The binder covers a largely helical surface of an ACB domain-containing protein from Clavicipitaceae, where nonpolar and aromatic side chains lie among charged residues and short loops.

The target sequence, which may be one domain of the protein: MPKEVAETGNKAFDDAANERASALKDLGREEMLELYGLYKTAIGKDFSKETKPGILSGIPAKLKYEAWKKVADRGLSAKEAQNEYVSKIDEFEKAQK

The starting design, a helical minibinder of 81 residues: NYNIFDYLMLLWMLRELYKVSKKEENKKIIEEAIKEVRRKKKNKEEISEKKLQKLYSLIEEAMKTGDKKLIEEILKLLKEN

Here is the predicted structure of the unmutated complex.
Amino acid sequence: MPKEVAETGNKAFDDAANERASALKDLGREEMLELYGLYKTAIGKDFSKETKPGILSGIPAKLKYEAWKKVADRGLSAKEAQNEYVSKIDEFEKAQK
Amino acid sequence: NYNIFDYLMLLWMLRELYKVSKKEENKKIIEEAIKEVRRKKKNKEEISEKKLQKLYSLIEEAMKTGDKKLIEEILKLLKEN
Repeated sequence: MPKEVAETGNKAFDDAANERASALKDLGREEMLELYGLYKTAIGKDFSKETKPGILSGIPAKLKYEAWKKVADRGLSAKEAQNEYVSKIDEFEKAQK
Repeated sequence: NYNIFDYLMLLWMLRELYKVSKKEENKKIIEEAIKEVRRKKKNKEEISEKKLQKLYSLIEEAMKTGDKKLIEEILKLLKEN
């Protein structure tokens, strides 16, 4: 069964996304959302094609949209987002030791 | 298909539900639900989009009402499959 697998060619990022993140303990809201926004950008998704969730959408959809928009507004390339994602995973792992 | 952020979101929402729940019996059920989500995340289990959206909806409503039946249904749904 295939898991959702990052295959960007950046091995450090692919390992961080596919293996290291799953081993983390619980994250706070802002930590989780920052990782989400970086992840979407890092895997090459185009925020300009993303539809804003409607008023009746649940909280998770709204939070994910805003988190990705925040990263997209920074203008990061996919490669820059991959590197920042790895740095954040490093940071979270050290904080949880 | 597996998505780490589905589980991180569930864990955050369940922890918020725990914080607002007044009754100890409800807190114990929520703790069990959190343990189940942690287990699923560690094992990289898949969760269907339909089940995920139902879980989000149940948690949101439980936060508003404190209804034990909704909290019990959350745990039941997490343990199915």

All structures here, and the direction of every change in binding, come from computation and have not been checked by measurement. Each variant is made from the running best, initially the starting design, and compared with it.

Q: What does Phe5Asp, in the binder's first helix, do?

A: Predicted affinity falls sharply. Phe5 rests against target Leu35, Tyr36 and Tyr39, whereas the aspartate variant cannot be placed reliably on the target. Its contacts are therefore unknown, but a small charged group is probably a poor substitute for a ring on this hydrophobic patch. Phe5 stays.

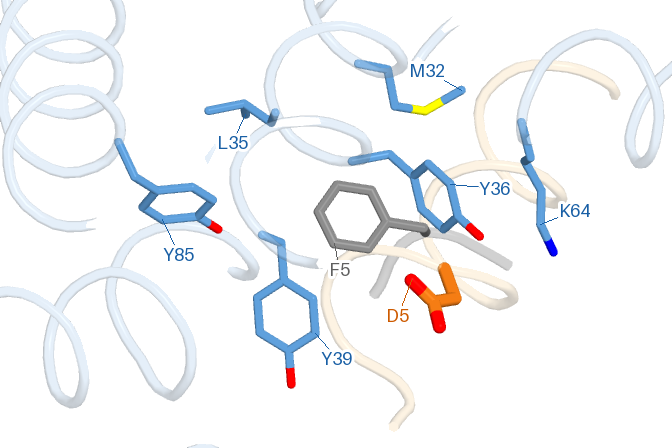
Binder Phe5Asp, with the old side chain gray, the new one orange, and target residues including Leu35, Tyr36 and Tyr39 blue. The close-ups each come from a single predicted structure, whose polar contacts are dashed; the discussion ignores those that don't recur across predictions.

Q: How does the binder fare with Asp6Thr in its first helix and Glu60Tyr in its third?

A: The modelled interface deteriorates greatly, and both substitutions are dropped. Threonine loses Asp6's salt bridge to target Lys64. Tyrosine still leans on target Ile59 but lacks Glu60's hydrogen bond to that residue's backbone. Some first-helix contacts also disappear, and the cost cannot be assigned to either substitution alone.

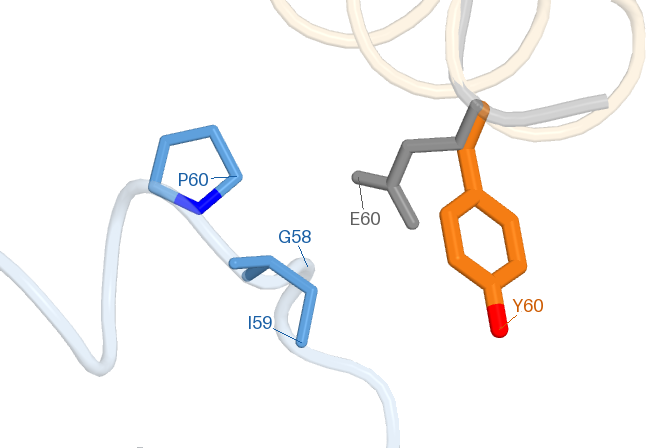
Binder Glu60Tyr beside target Gly58, Ile59 and Pro60.

Q: What follows from Met9Tyr in the binder's first helix?

A: The calculation strongly disfavors it. Met9 fits among target Met32, Pro60, Leu63 and Lys64, and with tyrosine no dependable binding arrangement emerges. A flexible, nonpolar chain may suit this space better than a rigid ring with a polar tip. Met9 is retained.

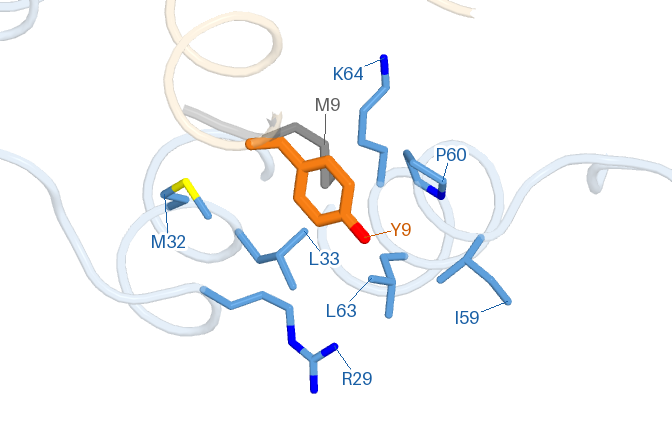
Binder Met9Tyr with target Met32, Pro60, Leu63 and Lys64.

Q: What if Glu46Arg, in a binder loop, accompanies Glu60Asp?

A: Predicted affinity falls, so neither is kept. Glu46 only grazes target Met1, and arginine finds no lasting partner. Aspartate keeps Glu60's charge but loses its packing and hydrogen bond with target Ile59. Its shorter reach is a plausible cause, though the two substitutions are not tested separately.

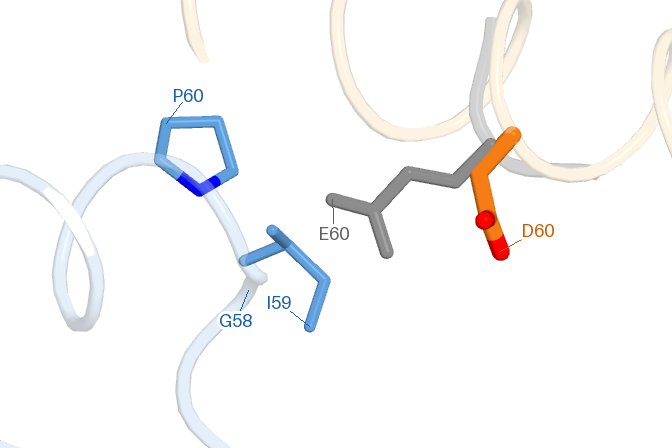
Binder Glu60Asp near target Gly58, Ile59 and Pro60.

Q: How do the binder substitutions Phe5Met and Glu60Pro perform together?

A: Predicted affinity drops steeply, and the pair is discarded. Methionine keeps target Leu35 and Tyr36 but exchanges Tyr39 for Tyr85, while proline gives up the hold on target Ile59. Proline also lacks the amide hydrogen that a helix normally uses. The missing ring, the lost contacts or a disturbed third helix could each contribute.

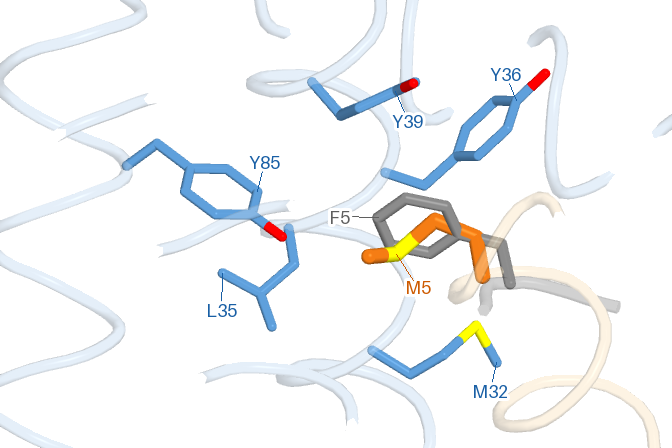
Binder Phe5Met with target Leu35, Tyr36, Tyr39 and Tyr85.

Q: What is the effect of Asn1Ser at the binder's amino terminus?

A: Predicted affinity is about level. Asparagine brushes target Glu4, and serine brushes Pro2 and Lys3 instead, so one marginal polar contact seems to replace another. The starting design remains the running best.

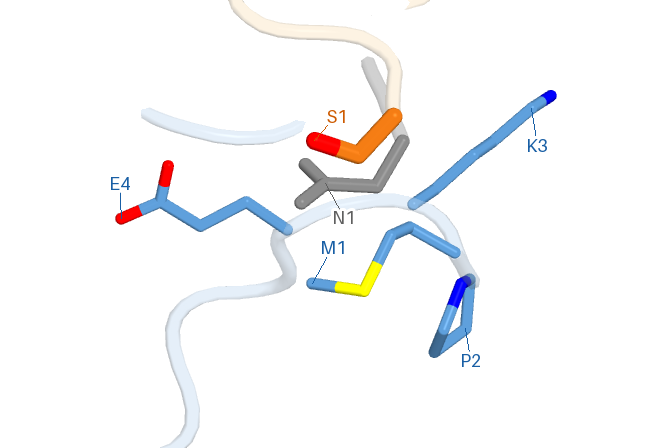
Binder Asn1Ser near target Met1, Pro2, Lys3 and Glu4.

Q: What happens when Trp12Phe, in the binder's first helix, joins Glu60Val?

A: The modelled interface deteriorates markedly, and neither is adopted. Trp12 spans target Arg29, Met32 and Leu63, but the smaller phenylalanine misses Leu63. Valine has no side-chain group for hydrogen bonding and loses steady contact with target Ile59. Binder Leu8 also parts from target Leu27. Either substitution, or both, may be responsible.

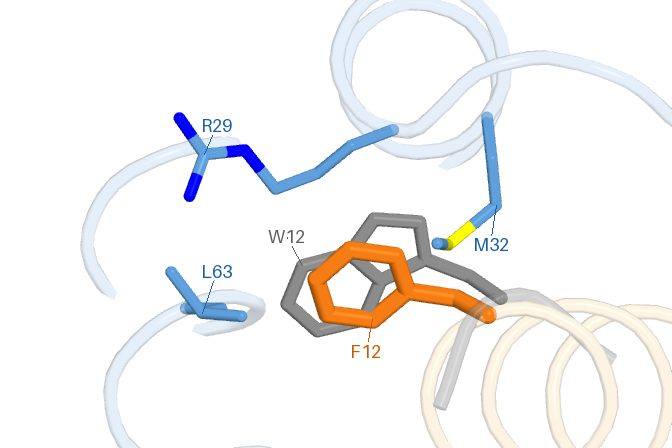
Binder Trp12Phe with target Arg29, Met32 and Leu63.

Q: How does the calculation treat Lys42Arg in the binder's second helix?

A: It shows no clear preference. Both side chains are positive and only skim target Ser22, which suggests that little is at stake in this exchange. Lys42 stays.

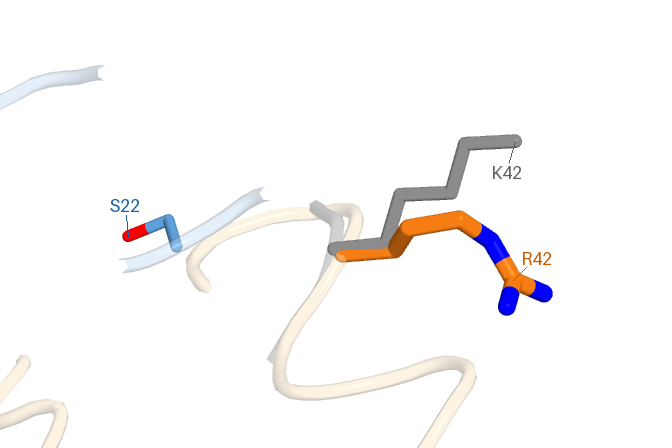
Binder Lys42Arg beside target Ser22.

Q: And Arg38Glu, in the same binder helix?

A: Predicted affinity falls. Arg38 forms a salt bridge with target Asp26, whereas glutamate puts a negative charge next to that acidic loop residue. Turning attraction into repulsion is the likely explanation, and arginine is kept.

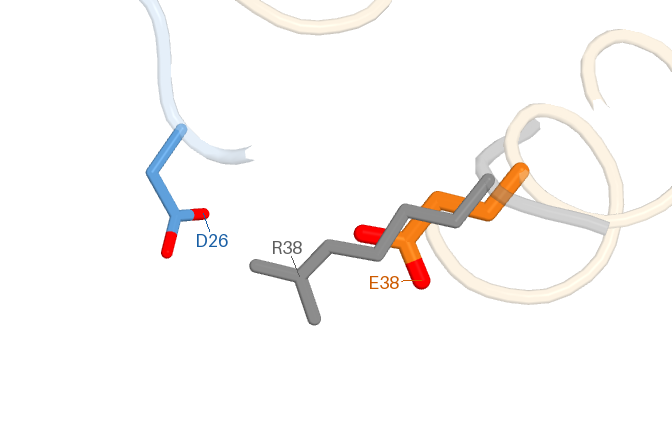
Binder Arg38Glu beside target Asp26.

Q: What comes of Tyr2Glu, at the start of the binder's first helix?

A: Predicted affinity rises, and this variant becomes the running best. Tyr2 lies against target Lys3 and hydrogen-bonds to Ser22. Glutamate instead forms a salt bridge with target Lys40, rests on Tyr39 and hydrogen-bonds to that tyrosine through its own backbone. Binder Asn1 also gains a backbone-to-backbone hydrogen bond with target Ala17. These gains apparently outweigh the lost contacts and the nearby negative charge of target Glu4.

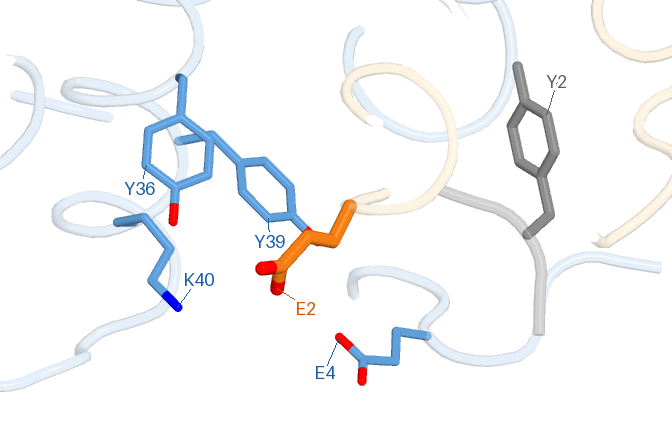
Binder Tyr2Glu, with the old binder overlaid on the new pose, near target Glu4, Tyr39 and Lys40.

Q: With Glu2 in place, what does Phe5Trp do to the binder?

A: It is heavily disfavored by the calculation. Tryptophan keeps target Leu35, Tyr36 and Tyr39 and adds Met32 and Tyr85. However, binder Glu2 loses its packing and hydrogen bond with target Tyr39, and binder Asn1 its bond to target Ala17. The larger ring may displace its neighbors, so wider contact at one position need not help the whole. Phe5 remains.

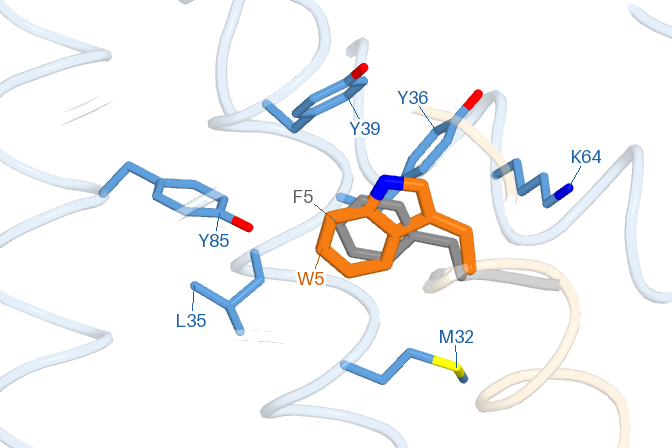
Binder Phe5Trp among target Met32, Leu35, Tyr36, Tyr39 and Tyr85.

Q: How does Leu8Phe, in the binder's first helix, turn out?

A: Predicted affinity hardly moves, and the running best stands. In that design Leu8 touches target Met32, while phenylalanine reaches Leu24 and Leu27 as well. The backbone bond between binder Asn1 and target Ala17 is lost, perhaps cancelling the extra packing.

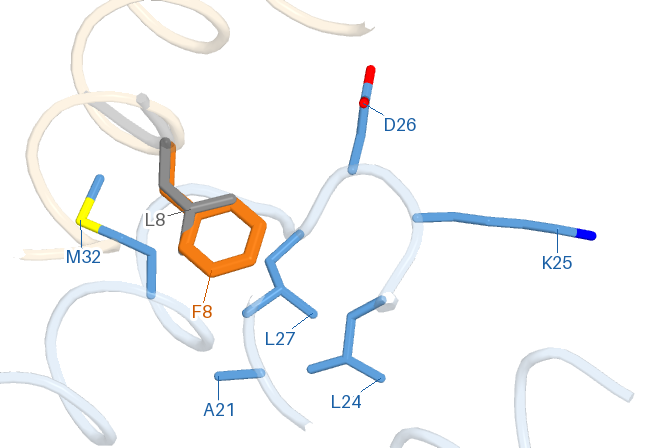
Binder Leu8Phe with target Leu24, Leu27 and Met32.

Q: What results from combining Asn1Ser and Leu8Met in the binder?

A: The modelled interface improves, and both join Glu2 in the running best. Ser1 trades the backbone bond to target Ala17 for one to Glu4, hydrogen-bonds to Asn18 and sits against Tyr39. Met8 extends the nonpolar contact from target Met32 to Ala21 and Leu27. Binder Lys41 gains a bond to the backbone of target Ala21, although binder Glu2 loses its bond to target Tyr39. Asn1Ser was neutral earlier, but in a design without Glu2, so neither substitution can take sole credit.

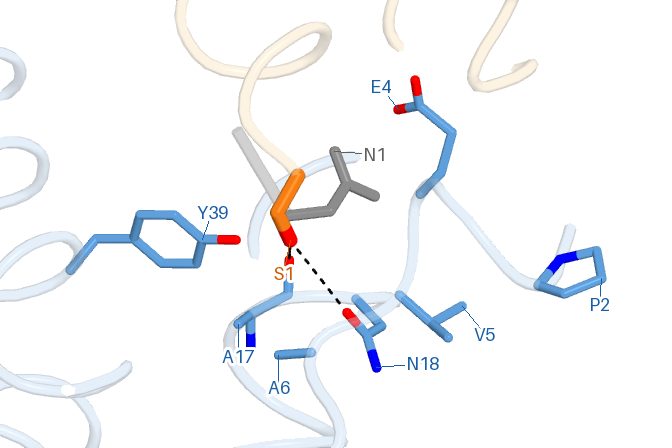
Binder Asn1Ser with target Glu4, Ala17, Asn18 and Tyr39.

Q: What about Phe5Tyr together with Lys42Arg in this binder?

A: The modelled interface is about as good as before, and neither is carried forward. In the running best, Phe5 now contacts target Met32, Leu33, Tyr36 and Lys64. Tyrosine lies against target Leu35, Tyr36 and Tyr39 and hydrogen-bonds to Tyr85, while binder Trp12 loses target Met32. Arg42 stays at the fringe, near target Ser22 and Ala23. The gains and losses may roughly balance.

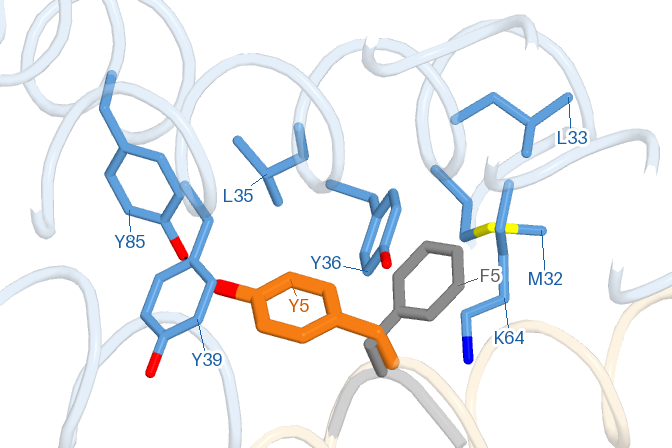
Binder Phe5Tyr with target Leu35, Tyr36, Tyr39 and Tyr85.

Q: How does the binder respond to Ile4Trp in its first helix and Tyr56Glu in its third?

A: Predicted affinity falls, and the pair is set aside. Tryptophan keeps Ile4's contacts with target Ala21 and Ser22 and adds Leu35 and Tyr85. Glutamate, like Tyr56, touches target Pro60. Elsewhere, binder Arg15 stops packing against target Asp26, and binder Lys41 loses its bond to target Ala21. Added bulk may shift the binder, or glutamate may cover proline less well than a ring does; this variant cannot distinguish the two.

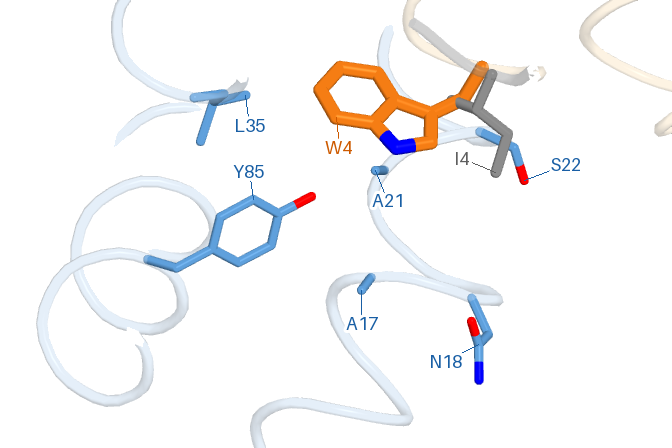
Binder Ile4Trp with target Ala21, Ser22, Leu35 and Tyr85.

Q: What does Leu11Glu bring about in the binder's first helix?

A: The modelled interface deteriorates severely. Leu11 makes only glancing contact with target Asp26, but glutamate sets a like charge beside it. Binder Glu2, Trp12 and Lys41 also lose contacts with target Tyr39, Leu63 and Ala21, respectively. Repulsion at a peripheral position probably unsettles the wider interface. Leu11 is kept.

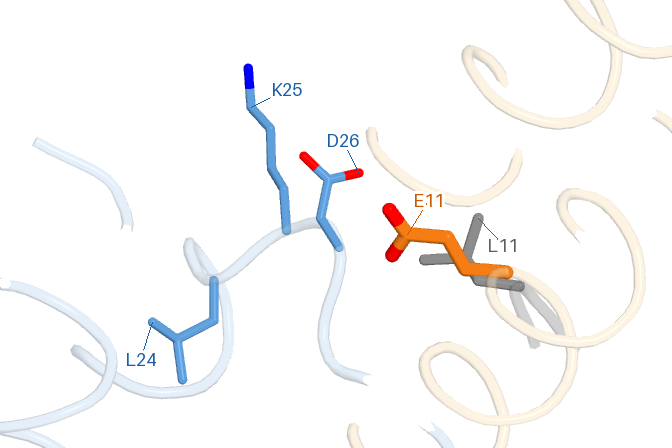
Binder Leu11Glu near target Leu24, Lys25 and Asp26.

Q: What is the result of Lys41Gly in the binder's second helix?

A: The calculation disfavors it, so lysine stays. Lys41 hydrogen-bonds to the backbone of target Ala21, Ser22 and Leu24, whereas glycine scarcely reaches Ser22. Losing those bonds is the likely cost, and glycine's flexibility may also loosen the helix.

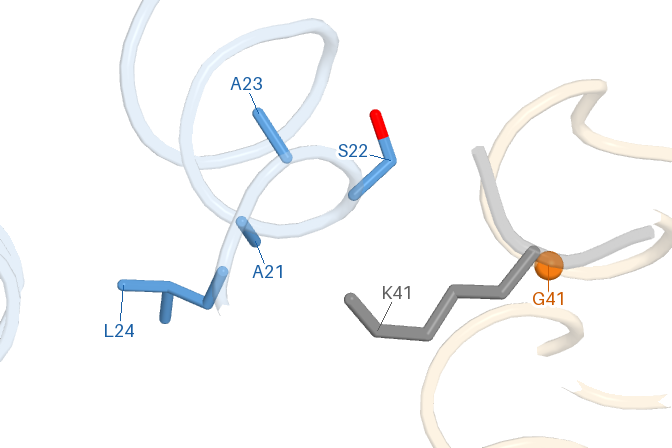
Binder Lys41Gly with target Ala21, Ser22, Ala23 and Leu24.

Q: How does the binder fare with Phe5Tyr on its own?

A: Predicted affinity is essentially unchanged, and Phe5 stays. The ring again leaves target Met32, Leu33 and Lys64 for Leu35 and Tyr39, keeps Tyr36 and hydrogen-bonds to Tyr85, while binder Trp12 loses target Met32. The site appears to tolerate the hydroxyl without net benefit, with or without Lys42Arg.

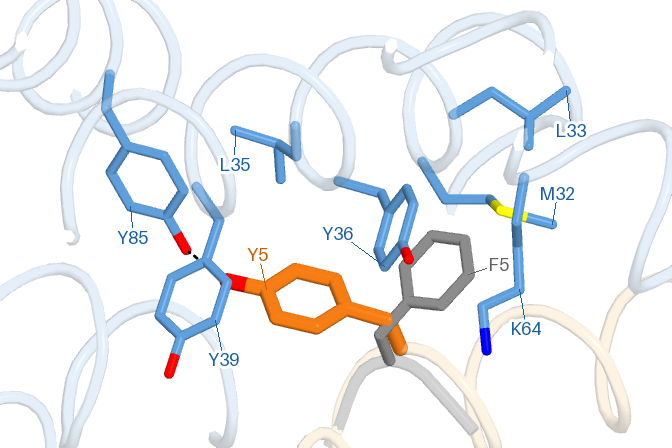
Binder Phe5Tyr among target Met32, Leu35, Tyr36, Tyr39 and Tyr85.

The best design overall carries Asn1Ser, Tyr2Glu and Leu8Met. Its predicted affinity is higher than that of the starting design, and its interface is modelled with confidence.

Its sequence: SENIFDYMMLLWMLRELYKVSKKEENKKIIEEAIKEVRRKKKNKEEISEKKLQKLYSLIEEAMKTGDKKLIEEILKLLKEN

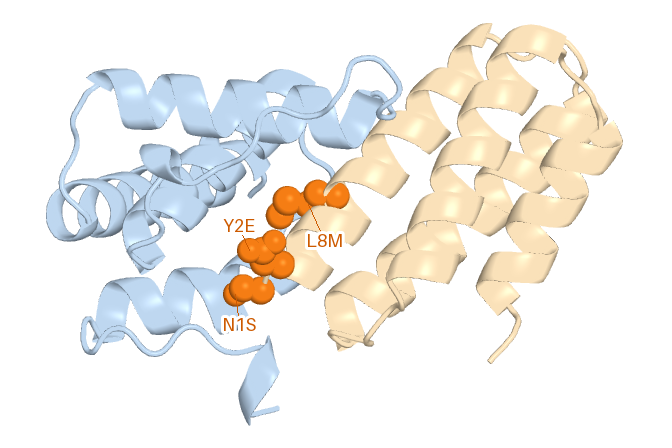
The whole final complex, with the target pale blue, the binder pale orange and the side chains that differ from the start as orange spheres.

Against this target, the predictions favor a first helix with a closely fitted hydrophobic face. Binder position 5 suits phenylalanine or tyrosine near target Tyr36. Met8, Met9 and Trp12 gather around target Met32, with methionine preferred to tyrosine at position 9, while binder Met13 and Tyr56 cover target Pro60.

Around that face, they favor matched polar groups: binder Glu2 with target Lys40, binder Arg15 and Arg38 with target Asp26, and binder Lys41 with the target backbone at Ala21, Ser22 and Leu24. Binder Ser1, which bonds to target Glu4 and Asn18, is favored together with Met8. Binder Glu60 reaches the backbone of target Ile59 and seems worth keeping, although every replacement comes with a second substitution.

The predictions argue against acidic residues at binder positions 11 and 38 near target Asp26, against aspartate or tryptophan at position 5, and against removing the side chain at position 41. A larger residue that touches more of the target is best judged by what its neighbors lose as well as by what it gains.